Single substitutions in a nanobody modelled against a DUF4258 domain-containing protein

The target is a DUF4258 domain-containing protein with the sequence: MKIEFTDHAEDKFLILEEHNFLIDKETVIKTINEPDKTVAGRKGRLIAQKAIDEKHLLRVVYEIKNYRIIIVTFYPTRRSRHEDKI

The starting nanobody, numbered sequentially along the chain, is: QVQLQESGGGLVQPGGSLRLSCAASGRTLSRRYMSWFRQAPGKEREFVATAGPGGGGTFYADSVQGRFTVSRDNAKNTVYLQMNSLKPEDTAVYYCAINRGGVGYYMDFYWGQGTQVTVSS

Modelled complex:
Amino acid sequence: MKIEFTDHAEDKFLILEEHNFLIDKETVIKTINEPDKTVAGRKGRLIAQKAIDEKHLLRVVYEIKNYRIIIVTFYPTRRSRHEDKI
Amino acid sequence: QVQLQESGGGLVQPGGSLRLSCAASGRTLSRRYMSWFRQAPGKEREFVATAGPGGGGTFYADSVQGRFTVSRDNAKNTVYLQMNSLKPEDTAVYYCAINRGGVGYYMDFYWGQGTQVTVSS
């Protein structure tokens, strides 16, 4: 299945760099292909999660349509100690 | 190498139910998407449902949401598709698929041989 980015997702690279997060396309694609886990998102979306450093996860929000994976958005978040304990 | 074997297909009346199974062999697959696709005659193969790794989310195509349930048993390397309220439009060959990673802007899969599901009076 081909992986494609929305215009909003393409814009996120620059937005995150402005906030001192440098995320490249390879990291986003690896998160989709090799997630630590997945969770259900809203409106029939899936969220892939992967640790990117000691303090942060990358969350990638995507859809599956017409035999394609469409990356809607992505963002870093802090790792939860409660999620790590169980 | 991964080998996939689907089972549980057959002929069923509209409104009926079937449960598909797909057993995987060759390696542990707990960190993979375990997915179902289908292909009707004269149509392209389409996504049906996936069970993501890590005890995480399930995801469904809009056409099956609320009628189909995907689940997985990692100890048995097996994915299931419970199909309820079946419609003639669900008639297709159903394929088990397990992601094998990807190169560049792609997700690639290991594919099963498929199992026929026919919904007809």
């Amino acid at each position: 299945m081909k992986i494609e980015f929305t215009d909003h997702a393409e814009d996120k690279f620059l937005i995150l760099e402005e906030h001192n997060f440098l995320i490249d396309k390879e990291t986003v694609i690896k998160t989709i292909n090799e997630p630590d886990k997945t969770v259900a998102g809203r409106k029939g979306r899936l969220i892939a999660q992967k640790a990117i450093d000691e303090k942060h996860l990358l969350r990638v929000v995507y859809e599956i349509k017409n035999y394609r994976i469409i990356i809607v958005t992505f963002y870093p978040t802090r790792r939860s100690r409660h999620e790590d304990k169980i | 190498q991964v080998q996939l074997q689907e089972s549980g297909g057959g002929l069923v009346q509209p409104g009926g139910s079937l449960r598909l199974s797909c057993a995987a062999s060759g390696r542990t697959l707990s960190r993979r998407y375990m997915s179902w696709f289908r292909q009707a005659p004269g149509k392209e193969r389409e996504f049906v449902a996936t069970a993501g790794p890590g005890g995480g989310g399930t995801f469904y195509a809009d056409s099956v949401q609320g009628r189909f349930t995907v689940s997985r048993d990692n100890a048995k390397n097996t994915v299931y598709l419970q199909m309820n309220s079946l419609k003639p439009e669900d008639t297709a060959v159903y394929y088990c698929a397990i992601n094998r990673g990807g190169v560049g802007y792609y997700m690639d899969f290991y594919w099963g041989q498929g199992t026929q599901v026919t919904v007809s009076s």

Every structure and binding outcome described here comes from computation rather than experiment.

The first trial examines G to R at position 56, in CDR2 of the starting design, which serves as the current lead until a variant improves on it. Predicted binding is greatly diminished. G56 only grazes target T38 and V39, and the arginine variant cannot be placed reliably on the target. The loop may have no room for a long, charged side chain.

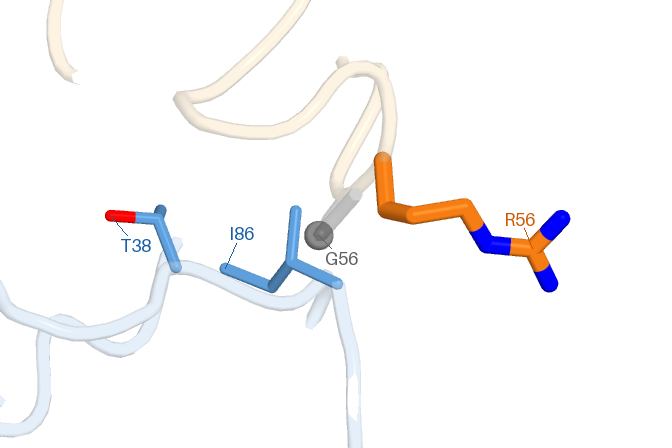
G to R at position 56 beside target T38 and I86, with the old side chain in gray, the new one in orange and target residues in blue. Only one of the repeated predictions is pictured each time, with dashes for its possible hydrogen bonds; the text follows the consensus of the predictions, so the two can differ.

The variant with F to I at position 109, in CDR3, is predicted to bind far less avidly than the current lead. F109 rests against target M1, whereas the isoleucine variant has no dependable binding mode. A broad ring plausibly covers the methionine better than a shorter, branched side chain.

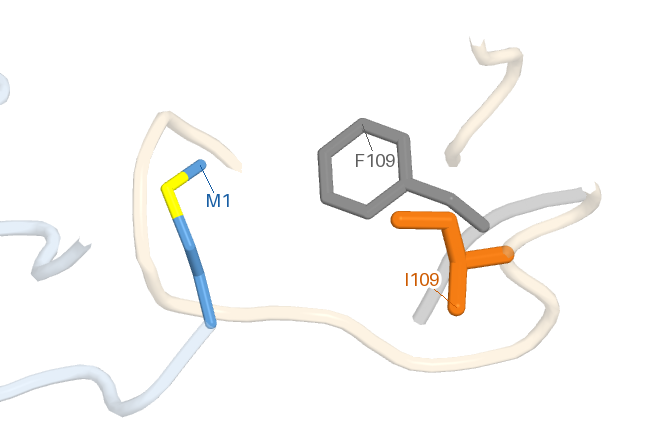
F to I at position 109 beside target M1, with the variant laid onto the earlier pose.

Once F to K at position 59 is introduced in CDR2, the binder is predicted to bind much more loosely. The phenylalanine lies against target G44, R45, L46 and I64, and with lysine the docking becomes uncertain. A positive charge is probably ill suited to a largely nonpolar patch bordered by an arginine.

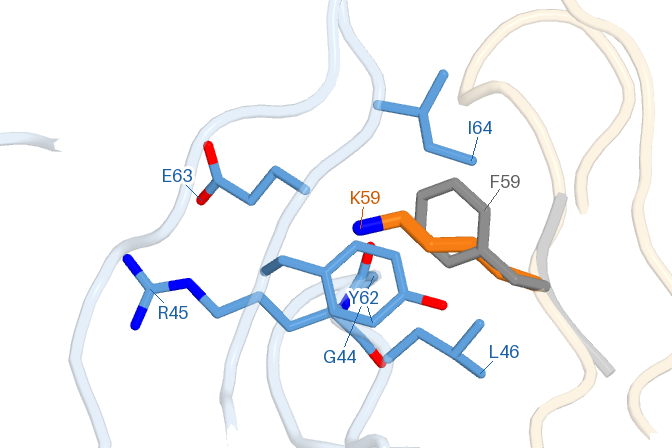
F to K at position 59, overlaid on the earlier pose, with target G44 to L46 and Y62 to I64.

The binder bearing G to A at position 56 is expected to engage the target less tightly than the current lead does. The penalty is smaller than with arginine, but again no convincing complex replaces the arrangement in which glycine skims target T38 and V39. Since even a methyl group is costly, the loop may need glycine's compactness or backbone freedom.

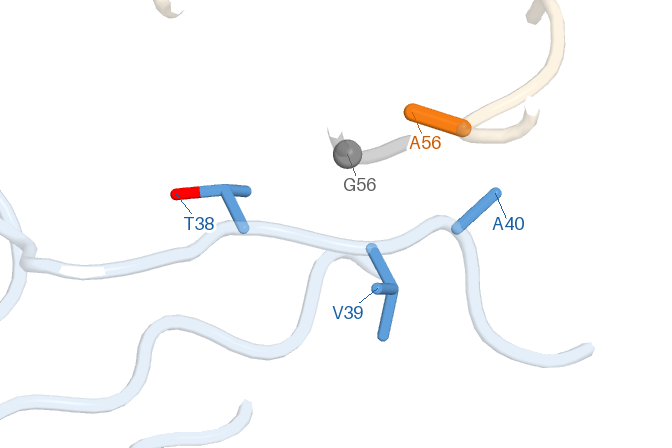
G to A at position 56 with target T38, V39 and A40.

Next, M to I at position 107, in CDR3, is examined. Modelled binding falls sharply. M107 forms a backbone hydrogen bond with target M1 and nestles against I32, N33 and I69, while the variant's position on the target is unresolved. Isoleucine is also hydrophobic, so the likely difficulty is shape: it branches near the backbone and lacks methionine's flexible reach.

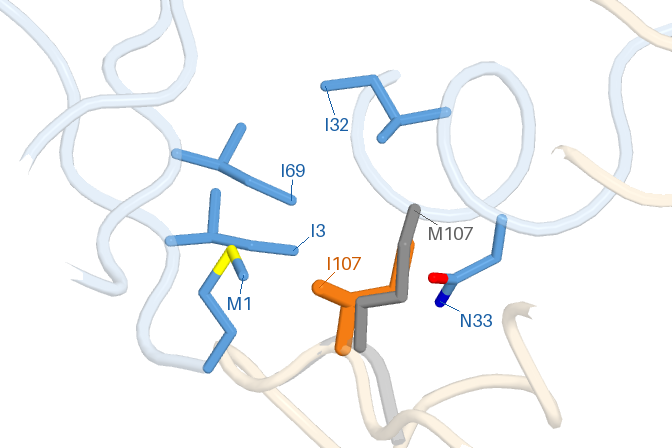
M to I at position 107 with target M1, I3, I32, N33 and I69.

The variant with P to L at position 53, in CDR2, is expected to bind less avidly than the current lead. Proline sits against target P35 and T38 and makes a backbone hydrogen bond with T38, which leucine merely brushes. Binder G57 also loses its bond to T38, and binder Y33 gives up target P35 and the I32 backbone. New contacts with target L46, Y67 and I3 apparently do not compensate, suggesting that proline holds CDR2 in a useful shape.

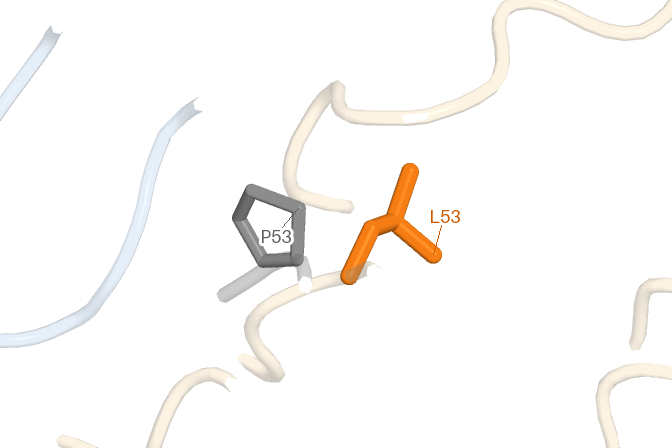
P to L at position 53, with the old binder laid onto the new pose and no target residue close enough to draw.

With G to P at position 102 in CDR3, the binder is predicted to bind more loosely. Both residues make only glancing contact with target N33, but the pose shifts. Binder Y33 leaves target P35 and T38 for M1, I32 and I69, and binder F37 loses target M1. Proline's restricted backbone may redirect the loop at this point.

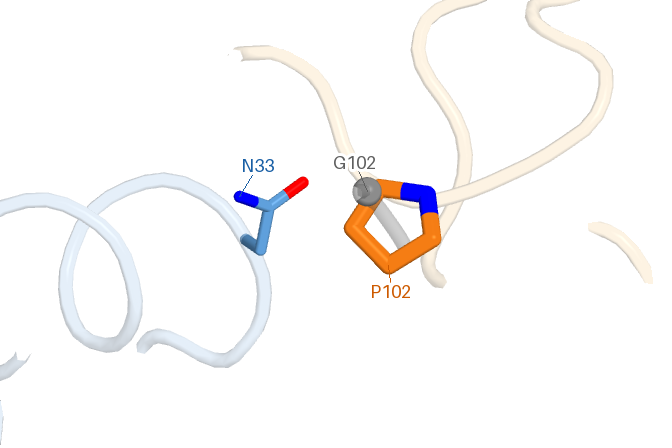
G to P at position 102 with target N33.

The binder bearing Y to W at position 33, in CDR1, is expected to engage the target less tightly than the current lead does. Tyrosine lies against target P35, T38 and Y62, and hydrogen-bonds to Y62 and the I32 backbone. Tryptophan keeps only the T38 contact, and binder P53 and G57 lose their backbone bonds to that residue, although binder M107 gains target I3. The larger ring, which lacks a hydroxyl, seems to unseat the neighbouring CDR2.

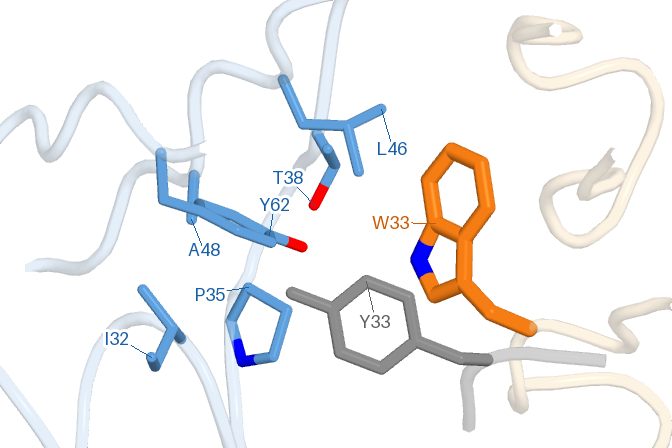
Y to W at position 33 with target I32, P35, T38, L46, A48 and Y62.

The next trial examines G to Y at position 101, in CDR3. Predicted binding is severely reduced. The glycine lightly touches target N33, and the tyrosine variant yields no trustworthy complex. A large aromatic side chain may be too bulky for this stretch of the loop.

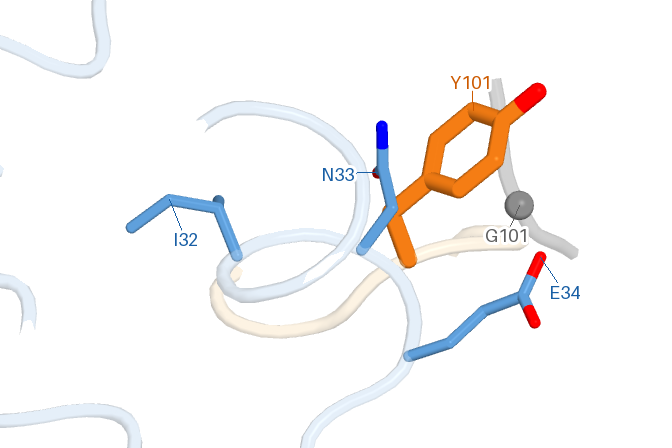
G to Y at position 101, overlaid on the earlier pose, with target I32, N33 and E34.

The variant with P to H at position 53 is predicted to bind less avidly than the current lead. In place of proline's close fit to target P35 and T38, histidine only skims K37 and T38. Binder Y33 loses target P35 and its hydrogen bonds to I32 and Y62, while new contacts form with target L46, Y67 and the A40 backbone. As with leucine, removing proline appears to disturb Y33.

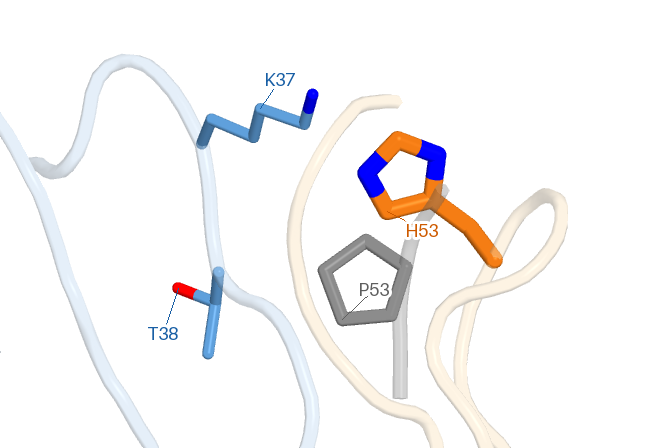
P to H at position 53 with target K37 and T38, the old binder laid onto the new pose.

Once G to S at position 102 is introduced, the binder is predicted to bind about as before. Serine makes fuller contact with target N33 than glycine does, but binder Y106 loses its backbone hydrogen bond to the same residue. The effects may cancel, and the substitution is not retained.

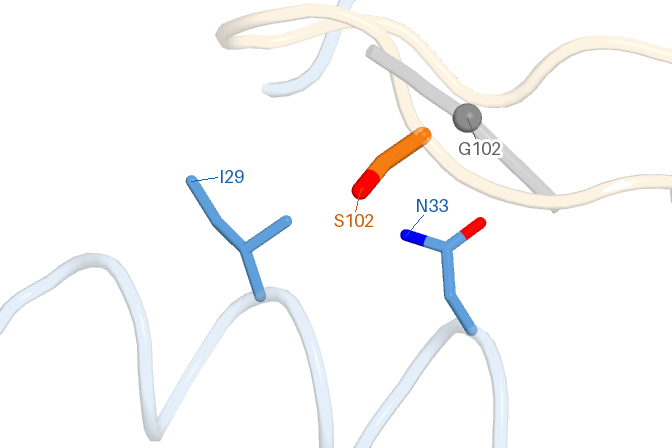
G to S at position 102 with target I29 and N33.

The binder bearing Y to K at position 105, in CDR3, is expected to engage the target far less tightly than the current lead does. Y105 forms a backbone hydrogen bond with target I3 and lays its ring against F5, K25 and I29. The lysine variant has no well-defined placement, perhaps because it removes the ring and brings a like charge towards target K25.

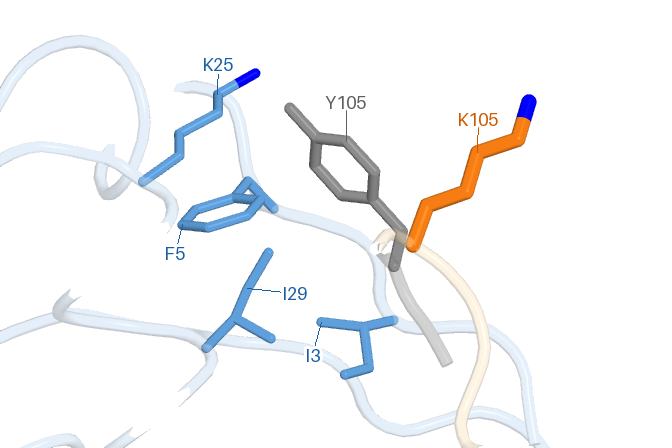
Y to K at position 105 with target I3, F5, K25 and I29.

Here V to T at position 103, also in CDR3, is examined. Predicted binding is enhanced, and this variant becomes the current lead. Neither residue touches the target consistently, and the only contact change is that binder F37 loses target M1. Threonine offers a similar shape with more polarity, but the contacts do not explain the gain.

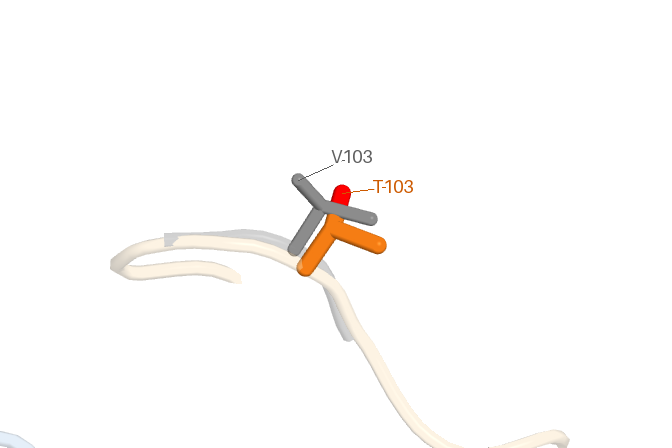
V to T at position 103, with no target residue close enough to draw.

The variant with Y to L at position 105 is computed to bind less avidly than the current lead. Leucine preserves the backbone bond to target I3 and the contact with I29, but not those with F5 and K25. Binder F37 regains target M1, while CDR2 loses the G57 bond to target T38 and the F59 contact with target R45. With the lysine result, this suggests that nonpolar character helps but that the ring covers the site best.

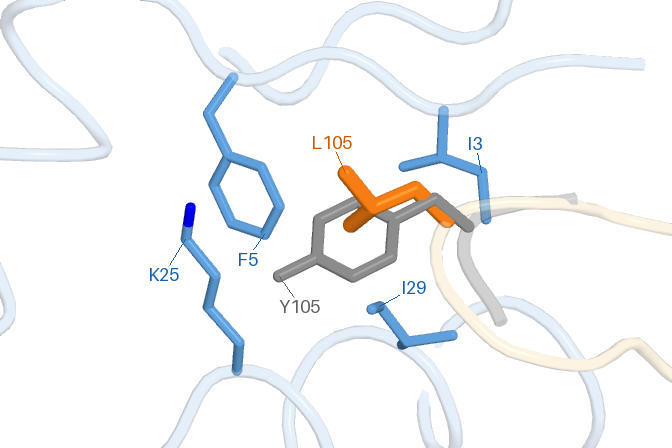
Y to L at position 105 with target I3, F5, K25 and I29.

With G to S at position 57 in CDR2, the binder is predicted to bind much more loosely. G57 forms a backbone hydrogen bond with target T38, and the serine variant cannot be docked with any certainty. As at position 56, a side chain may obstruct the close approach of the backbones.

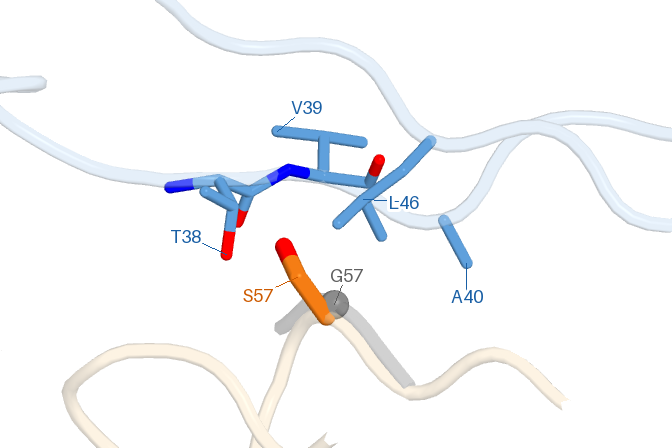
G to S at position 57, overlaid on the earlier pose, with target T38, V39, A40 and L46.

The binder bearing Y to W at position 106, in CDR3, is expected to engage the target less tightly than the current lead does. Tryptophan keeps tyrosine's contact with target K2 and its backbone hydrogen bond to N33, and also reaches target M1. The contacts leave the decline unexplained, and show that touching more of the target need not help.

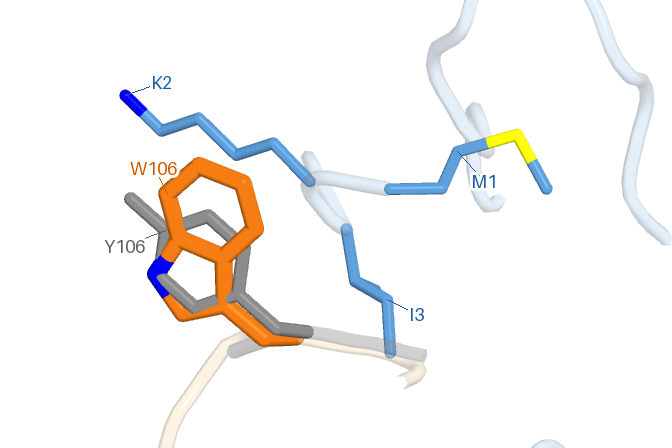
Y to W at position 106 with target M1, K2 and I3.

The following trial examines G to P at position 101. Modelled binding is enhanced, and the substitution joins T103 in the current lead. Where glycine grazes target N33, proline rests against E34, and binder F37 recovers target M1. Proline is much more compact than the tyrosine tried here and may steady CDR3 in a suitable conformation, a benefit it does not bring at position 102.

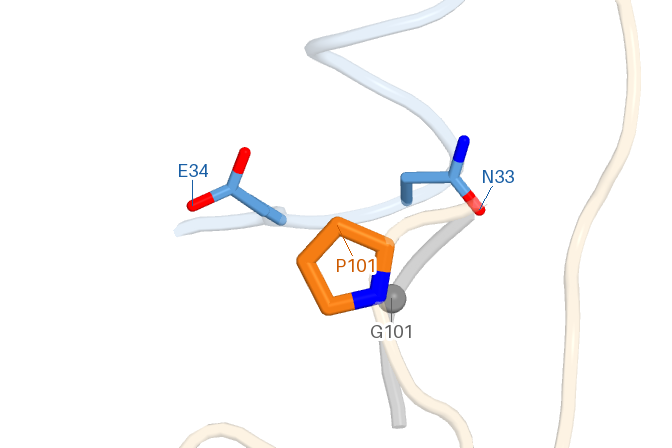
G to P at position 101 with target N33 and E34.

The variant with F to I at position 59 is predicted to bind more avidly than the current lead, and replaces it. In the preceding design, F59 lies against target V39, A40, R45 and L46. Isoleucine instead meets L46, Y62 and I64, and binder D62 gains a salt bridge with target K65. Unlike lysine, it keeps the position hydrophobic, and its smaller size may let the adjacent framework settle closer.

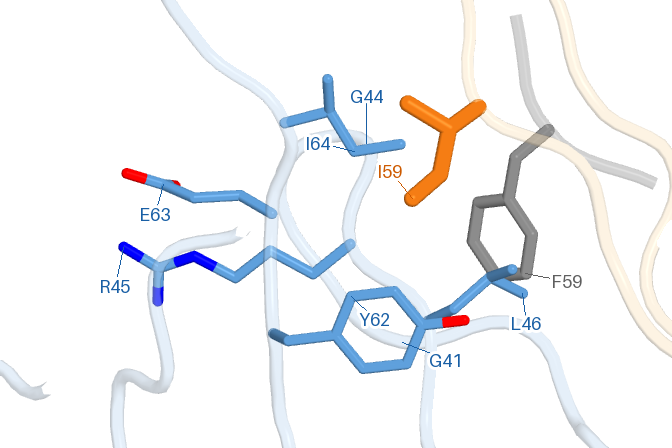
F to I at position 59 with target G41, G44 to L46 and Y62 to I64.

Once Y to E at position 33 is introduced, the binder is predicted to bind far more loosely, and the current lead stands. Tyrosine fits against target P35, T38 and Y62 with hydrogen bonds to Y62 and the I32 backbone, whereas the glutamate variant has no credible binding mode. A carboxylate probably replaces neither the ring's surface nor the hydroxyl's ability to donate a hydrogen bond.

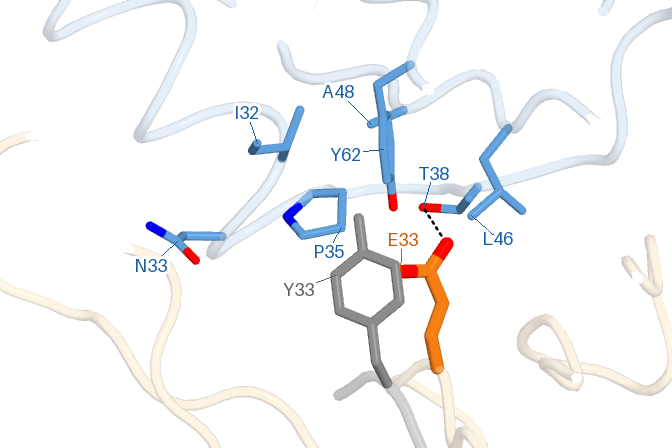
Y to E at position 33 with target I32, N33, P35, T38, L46, A48 and Y62.

The best design overall carries V to T at position 103, G to P at position 101 and F to I at position 59. It has a confidently modelled interface and is predicted to bind far better than the starting nanobody. Its sequence is: QVQLQESGGGLVQPGGSLRLSCAASGRTLSRRYMSWFRQAPGKEREFVATAGPGGGGTIYADSVQGRFTVSRDNAKNTVYLQMNSLKPEDTAVYYCAINRPGTGYYMDFYWGQGTQVTVSS

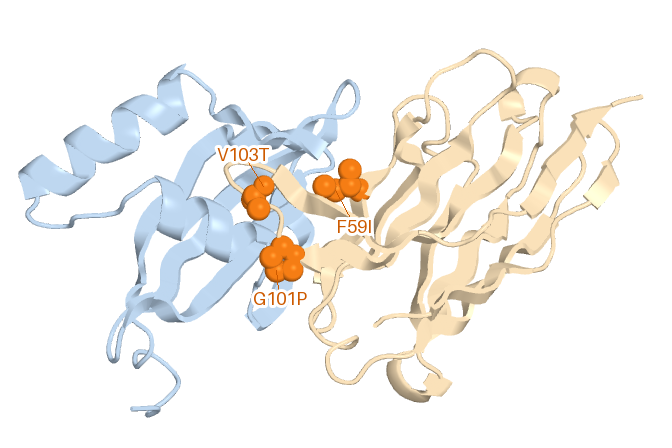
The final complex, with the target in pale blue, the binder in pale orange and the side chains that differ from the start as orange spheres.

Against this target, the predictions favor a binder whose CDR3 pairs with the backbone of target M1 and I3. That loop does best with tyrosine at 105 against target K25 and I29, tyrosine at 106 against K2, and flexible methionine at 107 against I32 and I69. Phenylalanine is preferred to isoleucine at 109, although its contact with target M1 is absent from the final model. Proline suits 101, threonine suits 103, and either glycine or serine serves at 102.

Around target P35 and T38, the predictions favor binder Y33 for its ring and hydrogen bonds, together with P53 and glycines at 56 and 57. In the final model, P53 and G56 supply the backbone bonds to T38. A compact hydrophobic residue at 59 suits target L46, Y62 and I64. Binder F37 and F47 add nonpolar contacts, and binder R31 and D62 form salt bridges with target D36 and K65, though these positions are not varied. The changes to avoid, on these predictions, are charged residues at 33, 59 or 105, tryptophan at 33 or 106, side chains at 56 or 57, loss of proline at 53, branching at 107, a bulky ring at 101 and proline at 102.